Side-chain changes in a minibinder against enterobactin synthase component D

A phenylalanine, grouped with a tyrosine and other aromatic side chains, marks a hydrophobic patch on the target, enterobactin synthase component D from Sulfitobacter. Charged residues line much of the remaining site, which a 63-residue, three-helix minibinder is designed to cover. All structures and binding outcomes described here come from computer models of the two proteins together, and none has been measured.

Target sequence: MLDTAAILKAARGLFDVPLGVGLTDPAAVQPPLYPVEEQALTGAIPARRREFAAGRAAARLALLDAGHPAQAIPVQDNRAPVWPRKIVGSITHSRQLCLAVVSGEAQALGVDAEIVQAMDEDMVSTICSEREISQESVLSRDRLALTIFCAKEAAYKAQFPLTGALFGFEVLDVSVYPDAGCFDARFTRTVGPFAVGDSLPGRFAEVAGHLVTGVAIGQRDAEGA

Starting binder: MSELPDLTEEDLAAIERLADEGDPIAEFLYQQALKYADSIGRSAMLGQLAAILLERVEAARRR

The two are predicted to dock like this:
């Protein structure tokens, strides 16, 4: 059994904005989906259905935690969740957990959770540049690569609602600061309003056999006014 | 931006079988394949892992 309290605490620690957090077990029975949510699951195998249902349940728990009513969270044509008005969020899955974060005080959020495990060289070379994997670090090569992957996923998810941009691993260059539990994901090319060299700061933690990463754009939303 | 592969439900079932046989790399790729199927904008990052995934699926089918 995963340590639910520790995971929730770690997730809150990834962000400075007021945050709702929700966590579900994809192997458990979930509440029924709303009919509008079922539309995303036409033809899905049982594993996809279970993870989708657990993710939406986690998202509703996150809404309740933030003081908002539980409600349907449909899927847009671009597969992004449709969050309630003035709320942004992000949902992530592993085979062991579904985690969702929401906030009314950020422009965008991205979260990723990955089971800690070995990385083979095909994966490392696909995910990481030579600079990224050669950066000086107290992390082992496998853990550094997994951290970079997890960071890129969180950064991608945070920026996507703002830019709509489809890009691969090479568009972000990640520096990891293990002692501080943080990273910078720097753009290697122009993406929407982001110039080459602009960075998205993020945080990471290891908890319950998972690596979790978070990126917020517009934290403490001075831009929201 | 390169075209990203489509993963079919058959592809997902094949990699699930490899993961169930205890290959830890197949386990990681299967979880990323599930994320890819549901990802925002069909995440280009997860799509870049798709070549590795599809190679493993094709190898499994030849057995």
């Amino acid at each position: 059994m995963l340590d639910t309290a520790a995971i929730l605490k770690a997730a809150r620690g990834l962000f400075d904005v007021p945050l709702g957090v929700g966590l579900t077990d994809p192997a458990a029975v979930q509440p029924p989906l709303y009919p509008v949510e079922e539309q995303a699951l036409t033809g899905a195998i049982p594993a996809r259905r279970r993870e989708f249902a657990a993710g939406r349940a986690a998202a509703r728990l996150a809404l309740l935690d933030a003081g908002h009513p539980a409600q349907a969270i449909p899927v847009q044509d671009n597969r992004a969740p449709v969050w309630p008005r003035k709320i942004v969020g992000s949902i992530t899955h592993s085979r062991q957990l579904c985690l969702a974060v929401v906030s009314g005080e950020a422009q965008a959020l991205g979260v990723d959770a990955e089971i800690v495990q070995a990385m083979d060289e095909d994966m490392v070379s696909t995910i990481c540049s030579e600079r990224e994997i050669s950066q000086e670090s107290v992390l082992s090569r496998d853990r550094l690569a997994l951290t970079i992957f997890c960071a890129k996923e969180a950064a991608y998810k945070a920026q996507f609602p703002l830019t709509g941009a489809l890009f691969g691993f090479e568009v972000l260059d990640v520096s990891v600061y293990p002692d501080a539990g943080c990273f910078d994901a720097r753009f290697t090319r122009t993406v929407g309003p982001f110039a080459v060299g602009d960075s998205l700061p993020g945080r990471f933690a290891e908890v319950a056999g998972h690596l979790v990463t978070g990126v917020a754009i517009g934290q403490r939303d001075a831009e929201g006014a | 931006m390169s075209e990203l592969p489509d993963l079919t439900e058959e592809d997902l079932a094949a990699i699930e079988r490899l993961a169930d046989e205890g290959d830890p790399i197949a386990e990681f790729l299967y979880q990323q394949a599930l994320k890819y199927a549901d990802s925002i904008g069909r995440s280009a990052m997860l799509g870049q892992l798709a070549a590795i995934l599809l190679e493993r699926v094709e190898a499994a089918r030849r057995r």

Each candidate adds mutations to the best design so far, initially the starting binder, and is compared with it.

The first candidate changes aspartate 20 to glycine and proline 24 to arginine. The original residues only graze target Arg95 and Gln117, respectively. The predicted effect is to reduce binding. Neither replacement holds a contact, and binder Phe28 leaves target Met119. The mutations may unsettle the turn between the first two helices.

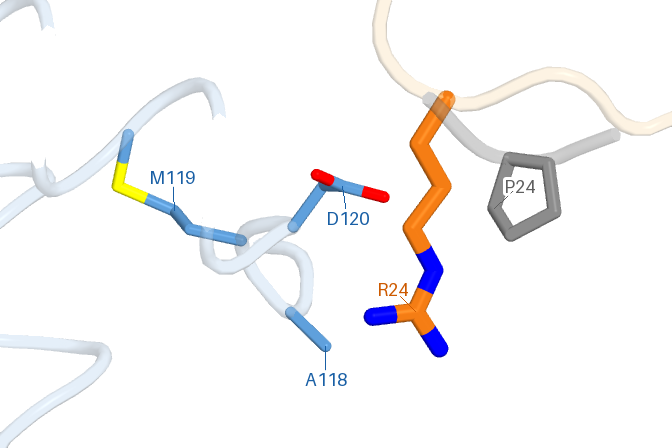
Proline 24 to arginine near target Met119 and Asp120, with the old binder laid onto the new pose, the old side chain gray, the new one orange and target residues blue. These views use one predicted model apiece and draw its polar contacts as dashes; the text goes by what most predictions agree on, which may be fewer bonds.

Isoleucine 40 to lysine is paired with leucine 49 to lysine. Binder Ile40, in the loop before helix 3, rests on target Ala80, Pro81, Lys157 and Phe160, while Leu49, in that helix, meets target Ile127, Phe149 and Phe169. In simulations, this candidate is predicted to bind less favorably. Lys40 keeps none of its predecessor's packing, and Lys49 trades Ile127 for a salt bridge with target Glu153, which may not repay the cost of placing a charge among hydrophobic groups.

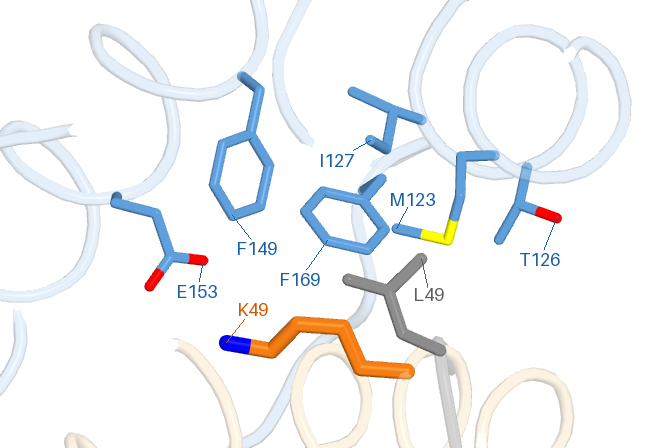
Leucine 49 to lysine, with target Ile127, Phe149, Glu153 and Phe169.

Methionine 45 to leucine and leucine 49 to alanine both alter helix 3. Met45 reaches among target Lys152, Tyr156, Phe167, Gly168, Phe169 and Leu172, sharing Phe169 with binder Leu49. The pair merits attention because it severely impairs predicted binding. The model finds no reliable placement for the binder. A branched residue at 45, a cavity at 49, or both could be responsible.

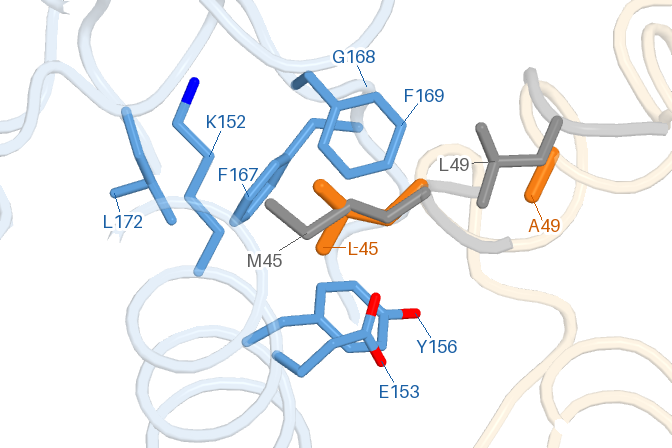
Methionine 45 to leucine and leucine 49 to alanine, with target Tyr156, Phe167 and Phe169.

The next candidate takes alanine 37 to valine and leucine 46 to glutamate. Ala37, in helix 2, makes a backbone hydrogen bond to target Arg79, and Leu46 lies against target Phe149 and Glu153. Computed binding is weaker. Val37 touches target Arg48, Glu46 pairs with Arg79, and binder Met45 loses target Lys152 and Leu172. A carboxylate probably suits the space beside Glu153 poorly, though its effect is not isolated.

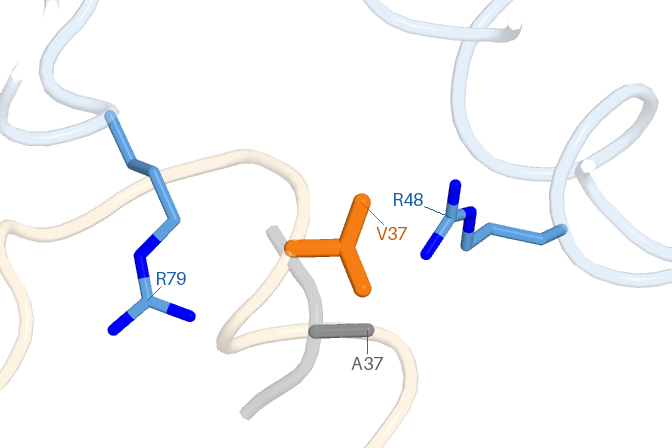
Alanine 37 to valine, with target Arg48 and Arg79.

Leucine 34 to lysine replaces a helix 2 residue touching target Ala47 and Glu51, and methionine 45 to isoleucine replaces the side chain lodged among the target's aromatic rings. With both, the binder is expected to bind far less avidly. Its position is too uncertain to assign contacts. Branching at 45 is again a plausible cause, but the new charge at 34 may contribute.

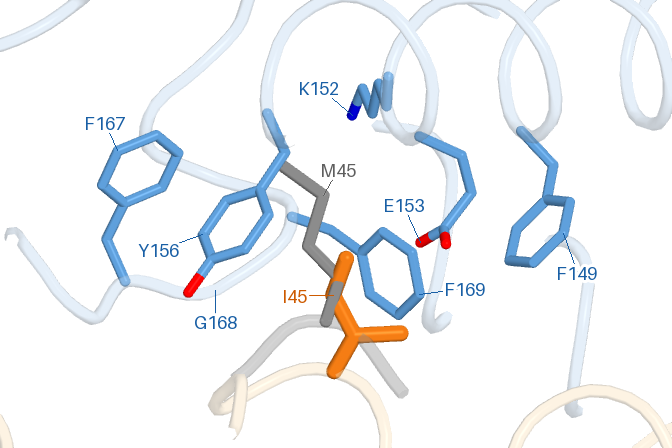
Methionine 45 to isoleucine, with target Lys152, Tyr156, Phe167 and Phe169.

In the binder's loop, isoleucine 40 to glycine accompanies serine 43 to proline. Ile40 covers the surface around target Pro81 and Phe160, and Ser43 leans on target Tyr156. The predicted effect on binding is essentially nil, and the mutations are not kept. Pro43 still meets Tyr156, to which Gly40 adds a backbone hydrogen bond. The isoleucine's packing thus appears replaceable.

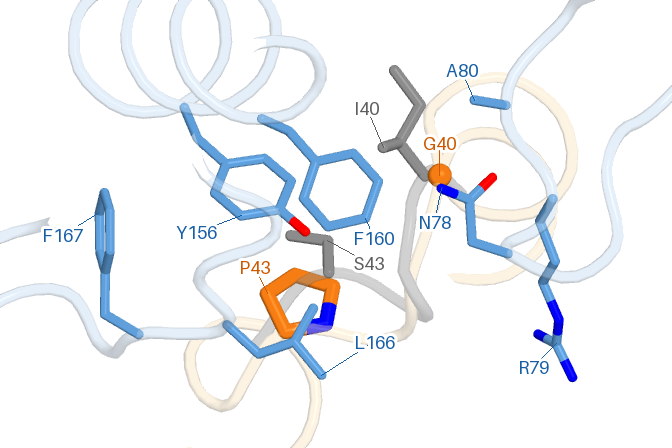
Isoleucine 40 to glycine and serine 43 to proline, with target Ala80, Tyr156 and Phe160.

Glutamine 31 to histidine comes with arginine 56 to glycine. Gln31, in helix 2, lies along target Ser94 and Arg95 and hydrogen-bonds to the latter's backbone, while binder Arg56, in helix 3, forms a salt bridge with target Asp120. In the modeled complex, this candidate is predicted to bind less favorably. His31 preserves the packing, but both polar links disappear, which may explain the decline. Glycine could also loosen the helix.

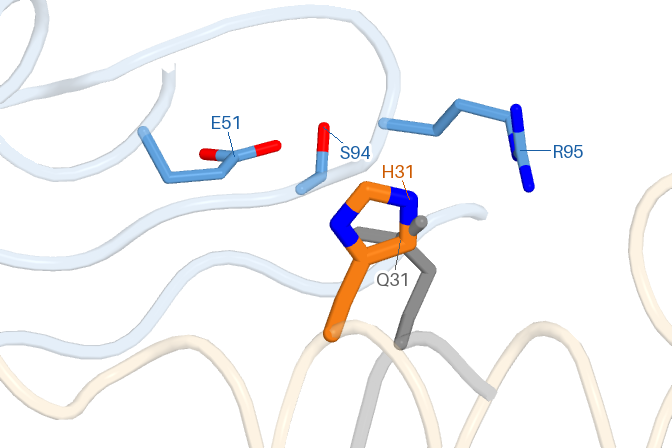
Glutamine 31 to histidine, with target Glu51, Ser94 and Arg95.

Tyrosine 30 to phenylalanine and alanine 44 to proline replace residues that touch target Arg95 and Phe167, respectively. The pair is of interest because it improves predicted binding, and it is carried forward. Phe30 settles on target Ile45 and Ala47, nonpolar partners suited to a ring without a hydroxyl. Pro44 adds target Leu166 and may stiffen the start of helix 3, where proline is readily accommodated. Either mutation could supply the gain.

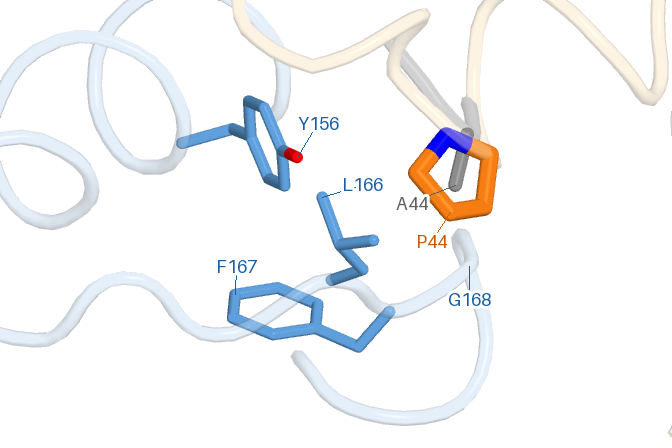
Alanine 44 to proline, with target Tyr156, Leu166 and Phe167.

On this background, glycine 41 to alanine is combined with leucine 49 to phenylalanine. Gly41, in the loop, shares a backbone hydrogen bond with target Asn78, and Leu49 contacts target Ile127 and Phe169. The computed result is weaker binding. Both positions keep their partners, while Ala41 adds target Phe160 and Phe49 adds target Phe149. The contacts do not explain the loss, although crowding or loop strain might.

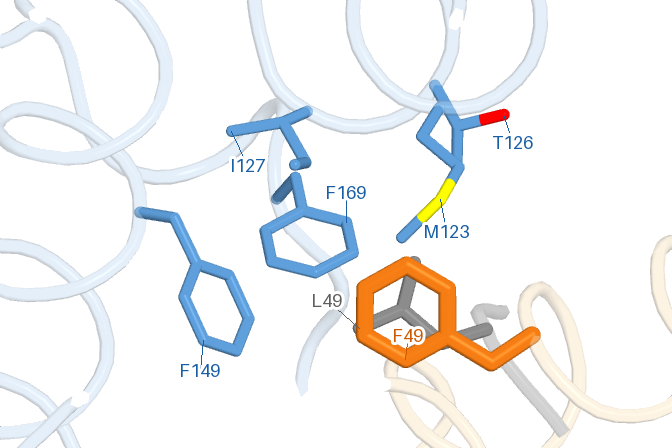
Leucine 49 to phenylalanine, with target Ile127, Phe149 and Phe169.

Another candidate changes alanine 37 to glutamate and isoleucine 40 to leucine. In the best design so far, Ala37 rests on target Arg48, and Ile40 only brushes target Asn78, Ala80 and Tyr156. The binder is expected to bind much as before, so neither change is kept. Glu37 reaches target Pro81 and Ile91 and pairs with target Lys157, while Leu40 has no lasting partner. Loss of the backbone bond from binder Gly41 may offset the new salt bridge.

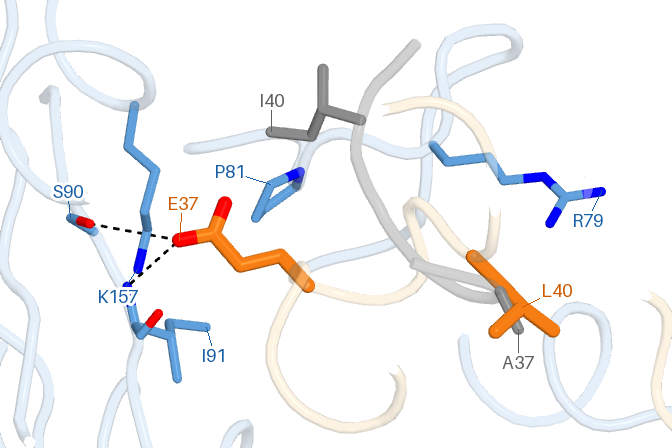
Alanine 37 to glutamate and isoleucine 40 to leucine near target Pro81, Ile91 and Lys157, with the old binder overlaid on the new pose.

Proline 44 to aspartate and glutamine 48 to tyrosine lie in helix 3. Pro44 covers target Leu166 and Phe167, and Gln48 touches target Gly168 and Phe169, hydrogen-bonding to the Phe169 backbone. Their predicted effect is to reduce binding. Asp44 retains only Phe167 and Tyr48 only Gly168, suggesting that a charge and a bulky ring together fit this edge of the patch poorly.

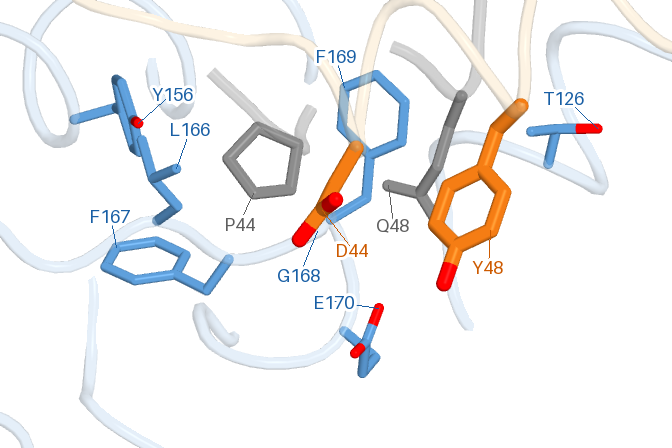
Proline 44 to aspartate and glutamine 48 to tyrosine, with target Leu166, Phe167, Gly168 and Phe169.

Isoleucine 40 to glycine is next paired with serine 43 to asparagine. Ile40 makes only glancing contacts, and Ser43 sits against target Tyr156. In simulations, this candidate is predicted to bind far more favorably, and it becomes the best design so far. Asn43 stays on Tyr156 and Gly40 skims target Arg79. Farther off, binder Glu16 pairs with target Arg50, and the backbone of binder Pro24 bonds to target Gln117. The local contacts hardly account for so large a gain, but the altered loop may let the helices seat differently.

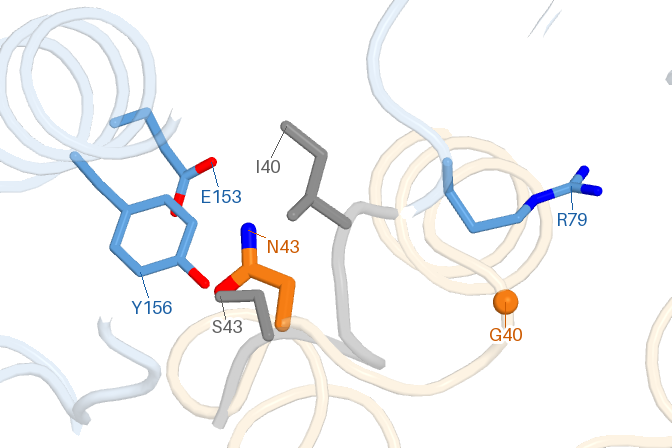
Isoleucine 40 to glycine and serine 43 to asparagine near target Arg79, Glu153 and Tyr156, with the old binder overlaid on the new pose.

Alanine 37 to lysine changes the residue resting on target Arg48, and leucine 53 to alanine shortens a helix 3 residue with no persistent target contact. The combination is notable because it improves predicted binding, and both mutations are retained. Lys37 lies against Arg48 despite their like charges, Ala53 stays off the target, and binder Ile25 regains target Asp120. These contacts offer no clear reason for the improvement.

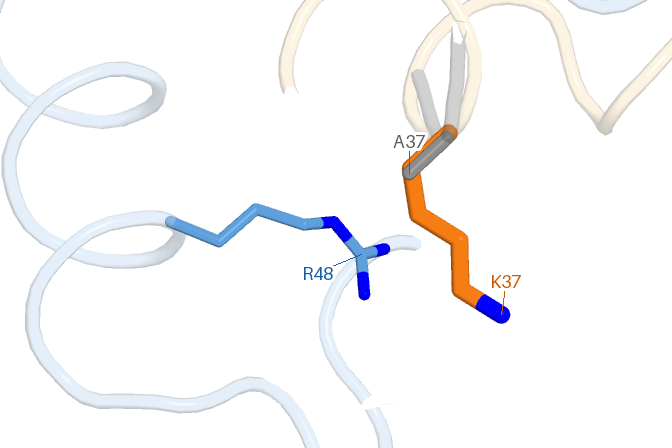
Alanine 37 to lysine, with target Arg48.

Arginine 42 to lysine and leucine 49 to isoleucine follow. Arg42, in the loop, touches target Asn78, and Leu49 now lies on target Phe149 and Phe169. Computed binding is about unaltered, and the best design so far stands. Lys42 makes only marginal contacts, while Ile49 keeps Phe169 and exchanges Phe149 for target Ile127. An aliphatic residue of leucine's size seems sufficient here.

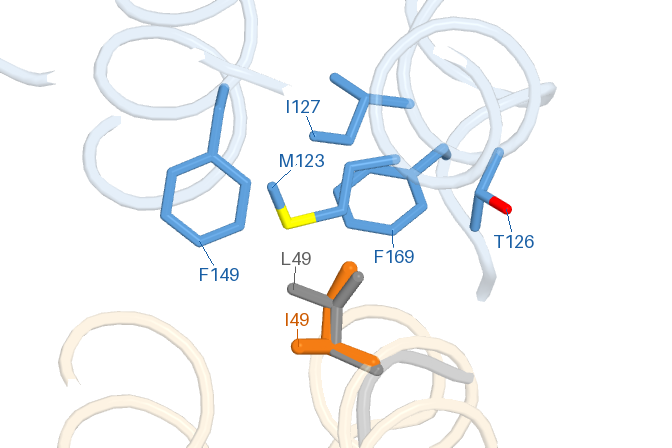
Leucine 49 to isoleucine, with target Ile127, Phe149 and Phe169.

In helix 2, phenylalanine 28 to valine joins glutamine 31 to aspartate. Phe28 spans target Met123 and Phe149, while Gln31 hydrogen-bonds to target His93 and lies along Ser94 and Arg95. With these mutations, the binder is predicted to bind less avidly. Val28 touches target Gln117 and Met123 but misses Phe149, and Asp31 bonds to the Arg95 backbone instead of His93. The shorter side chains may simply lack the necessary reach.

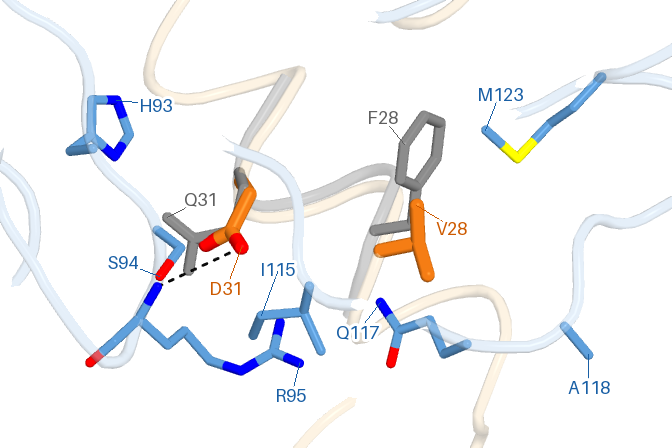
Phenylalanine 28 to valine and glutamine 31 to aspartate, with target His93, Arg95, Gln117 and Met123.

Isoleucine 25 to alanine trims a helix 2 residue touching target Asp120, and methionine 45 to glutamine alters the occupant of the pocket around target Tyr156 and Phe169. The pair does essentially nothing to predicted binding and is not adopted. Ala25 makes faint contacts, and Gln45 retains target Lys152, Tyr156, Gly168 and Phe169. Glutamine is unbranched near the backbone and flexible, like methionine, so shape may matter more here than strict hydrophobicity.

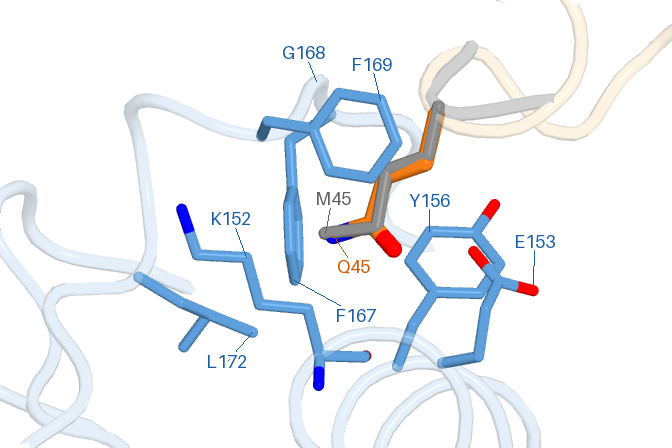
Methionine 45 to glutamine, with target Lys152, Tyr156, Gly168 and Phe169.

Glutamate 9 to valine is tested with glutamine 48 to serine. Glu9, in helix 1, forms a salt bridge with target Arg48 and a hydrogen bond to the backbone of target Ile45, while binder Gln48 touches target Thr126 and Phe169. In simulations of the complex, this candidate is predicted to bind less favorably. Val9 merely rests on Ile45, and Ser48 scarcely reaches either partner. Both the lost polar anchor and the thinner packing are likely contributors.

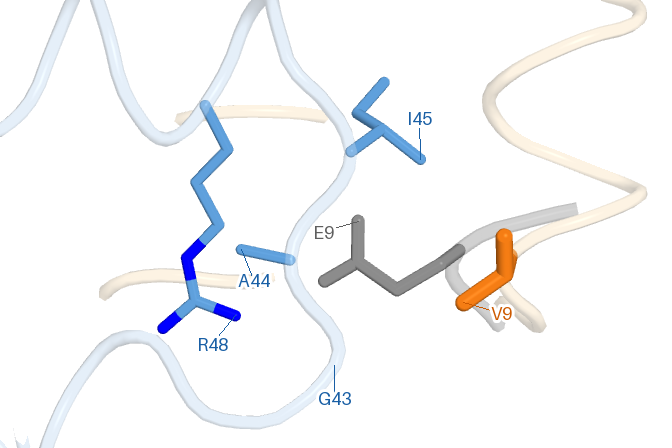
Glutamate 9 to valine, with target Gly43, Ala44, Ile45 and Arg48.

Lysine 37 to alanine removes the binder charge beside target Arg48, and asparagine 43 to aspartate replaces a residue that now hydrogen-bonds to target Glu153 as well as touching Tyr156. The pair is informative because it leaves predicted binding about the same, and it is not kept. Ala37 still meets Arg48, and Asp43 stays on Tyr156 but brings a like charge near Glu153. Relieving one repulsion may balance creating another, or neither position may be very sensitive to charge.

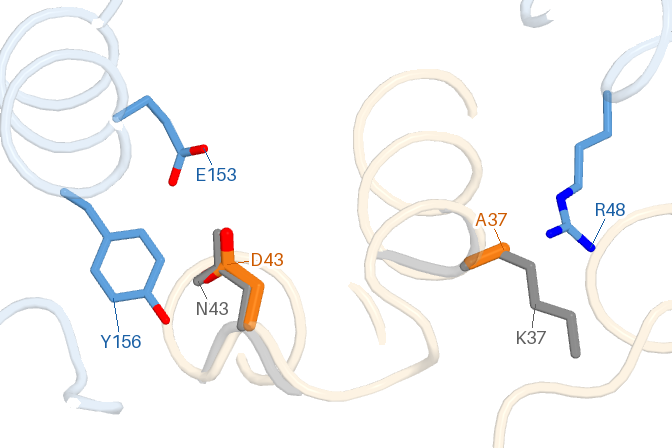
Lysine 37 to alanine and asparagine 43 to aspartate, with target Arg48, Glu153 and Tyr156.

The best design overall combines tyrosine 30 to phenylalanine, alanine 37 to lysine, isoleucine 40 to glycine, serine 43 to asparagine, alanine 44 to proline and leucine 53 to alanine. It is predicted to bind far better than the starting binder, and its interface is modeled with confidence.

Final binder: MSELPDLTEEDLAAIERLADEGDPIAEFLFQQALKYKDSGGRNPMLGQLAAIALERVEAARRR

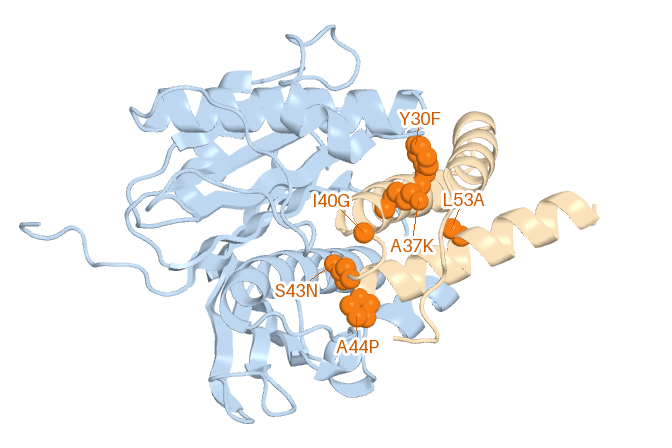
The whole final complex, with the target pale blue, the binder pale orange and side chains that differ from the start as orange spheres.

The predictions favor a binder whose third helix fits closely against target Phe149, Tyr156, Phe167 and Phe169. That means a long, flexible methionine or glutamine at binder position 45, leucine or isoleucine at 49, and support from Pro44, Leu46 and Gln48. In the preceding loop they favor Gly40 with Asn43, in a design that already has Pro44. Because mutations come in pairs, each single-position preference remains an inference.

Along helix 2, the favored design places Phe28 on target Met123 and Phe149, Phe30 on target Ile45 and Ala47, and Leu34 on target Arg48 and His93. Polar links complete the modeled interface, joining binder Glu9 to target Arg48, binder Gln31 to target His93, binder Arg56 to target Asp120, and the unvaried binder Lys35 to target Asp112 and Glu114. The predictions disfavor candidates with leucine or isoleucine at binder position 45, a charged, tiny or aromatic residue at 49, an acid at 44 or 46, or shortened side chains at 9, 28, 31, 48 and 56.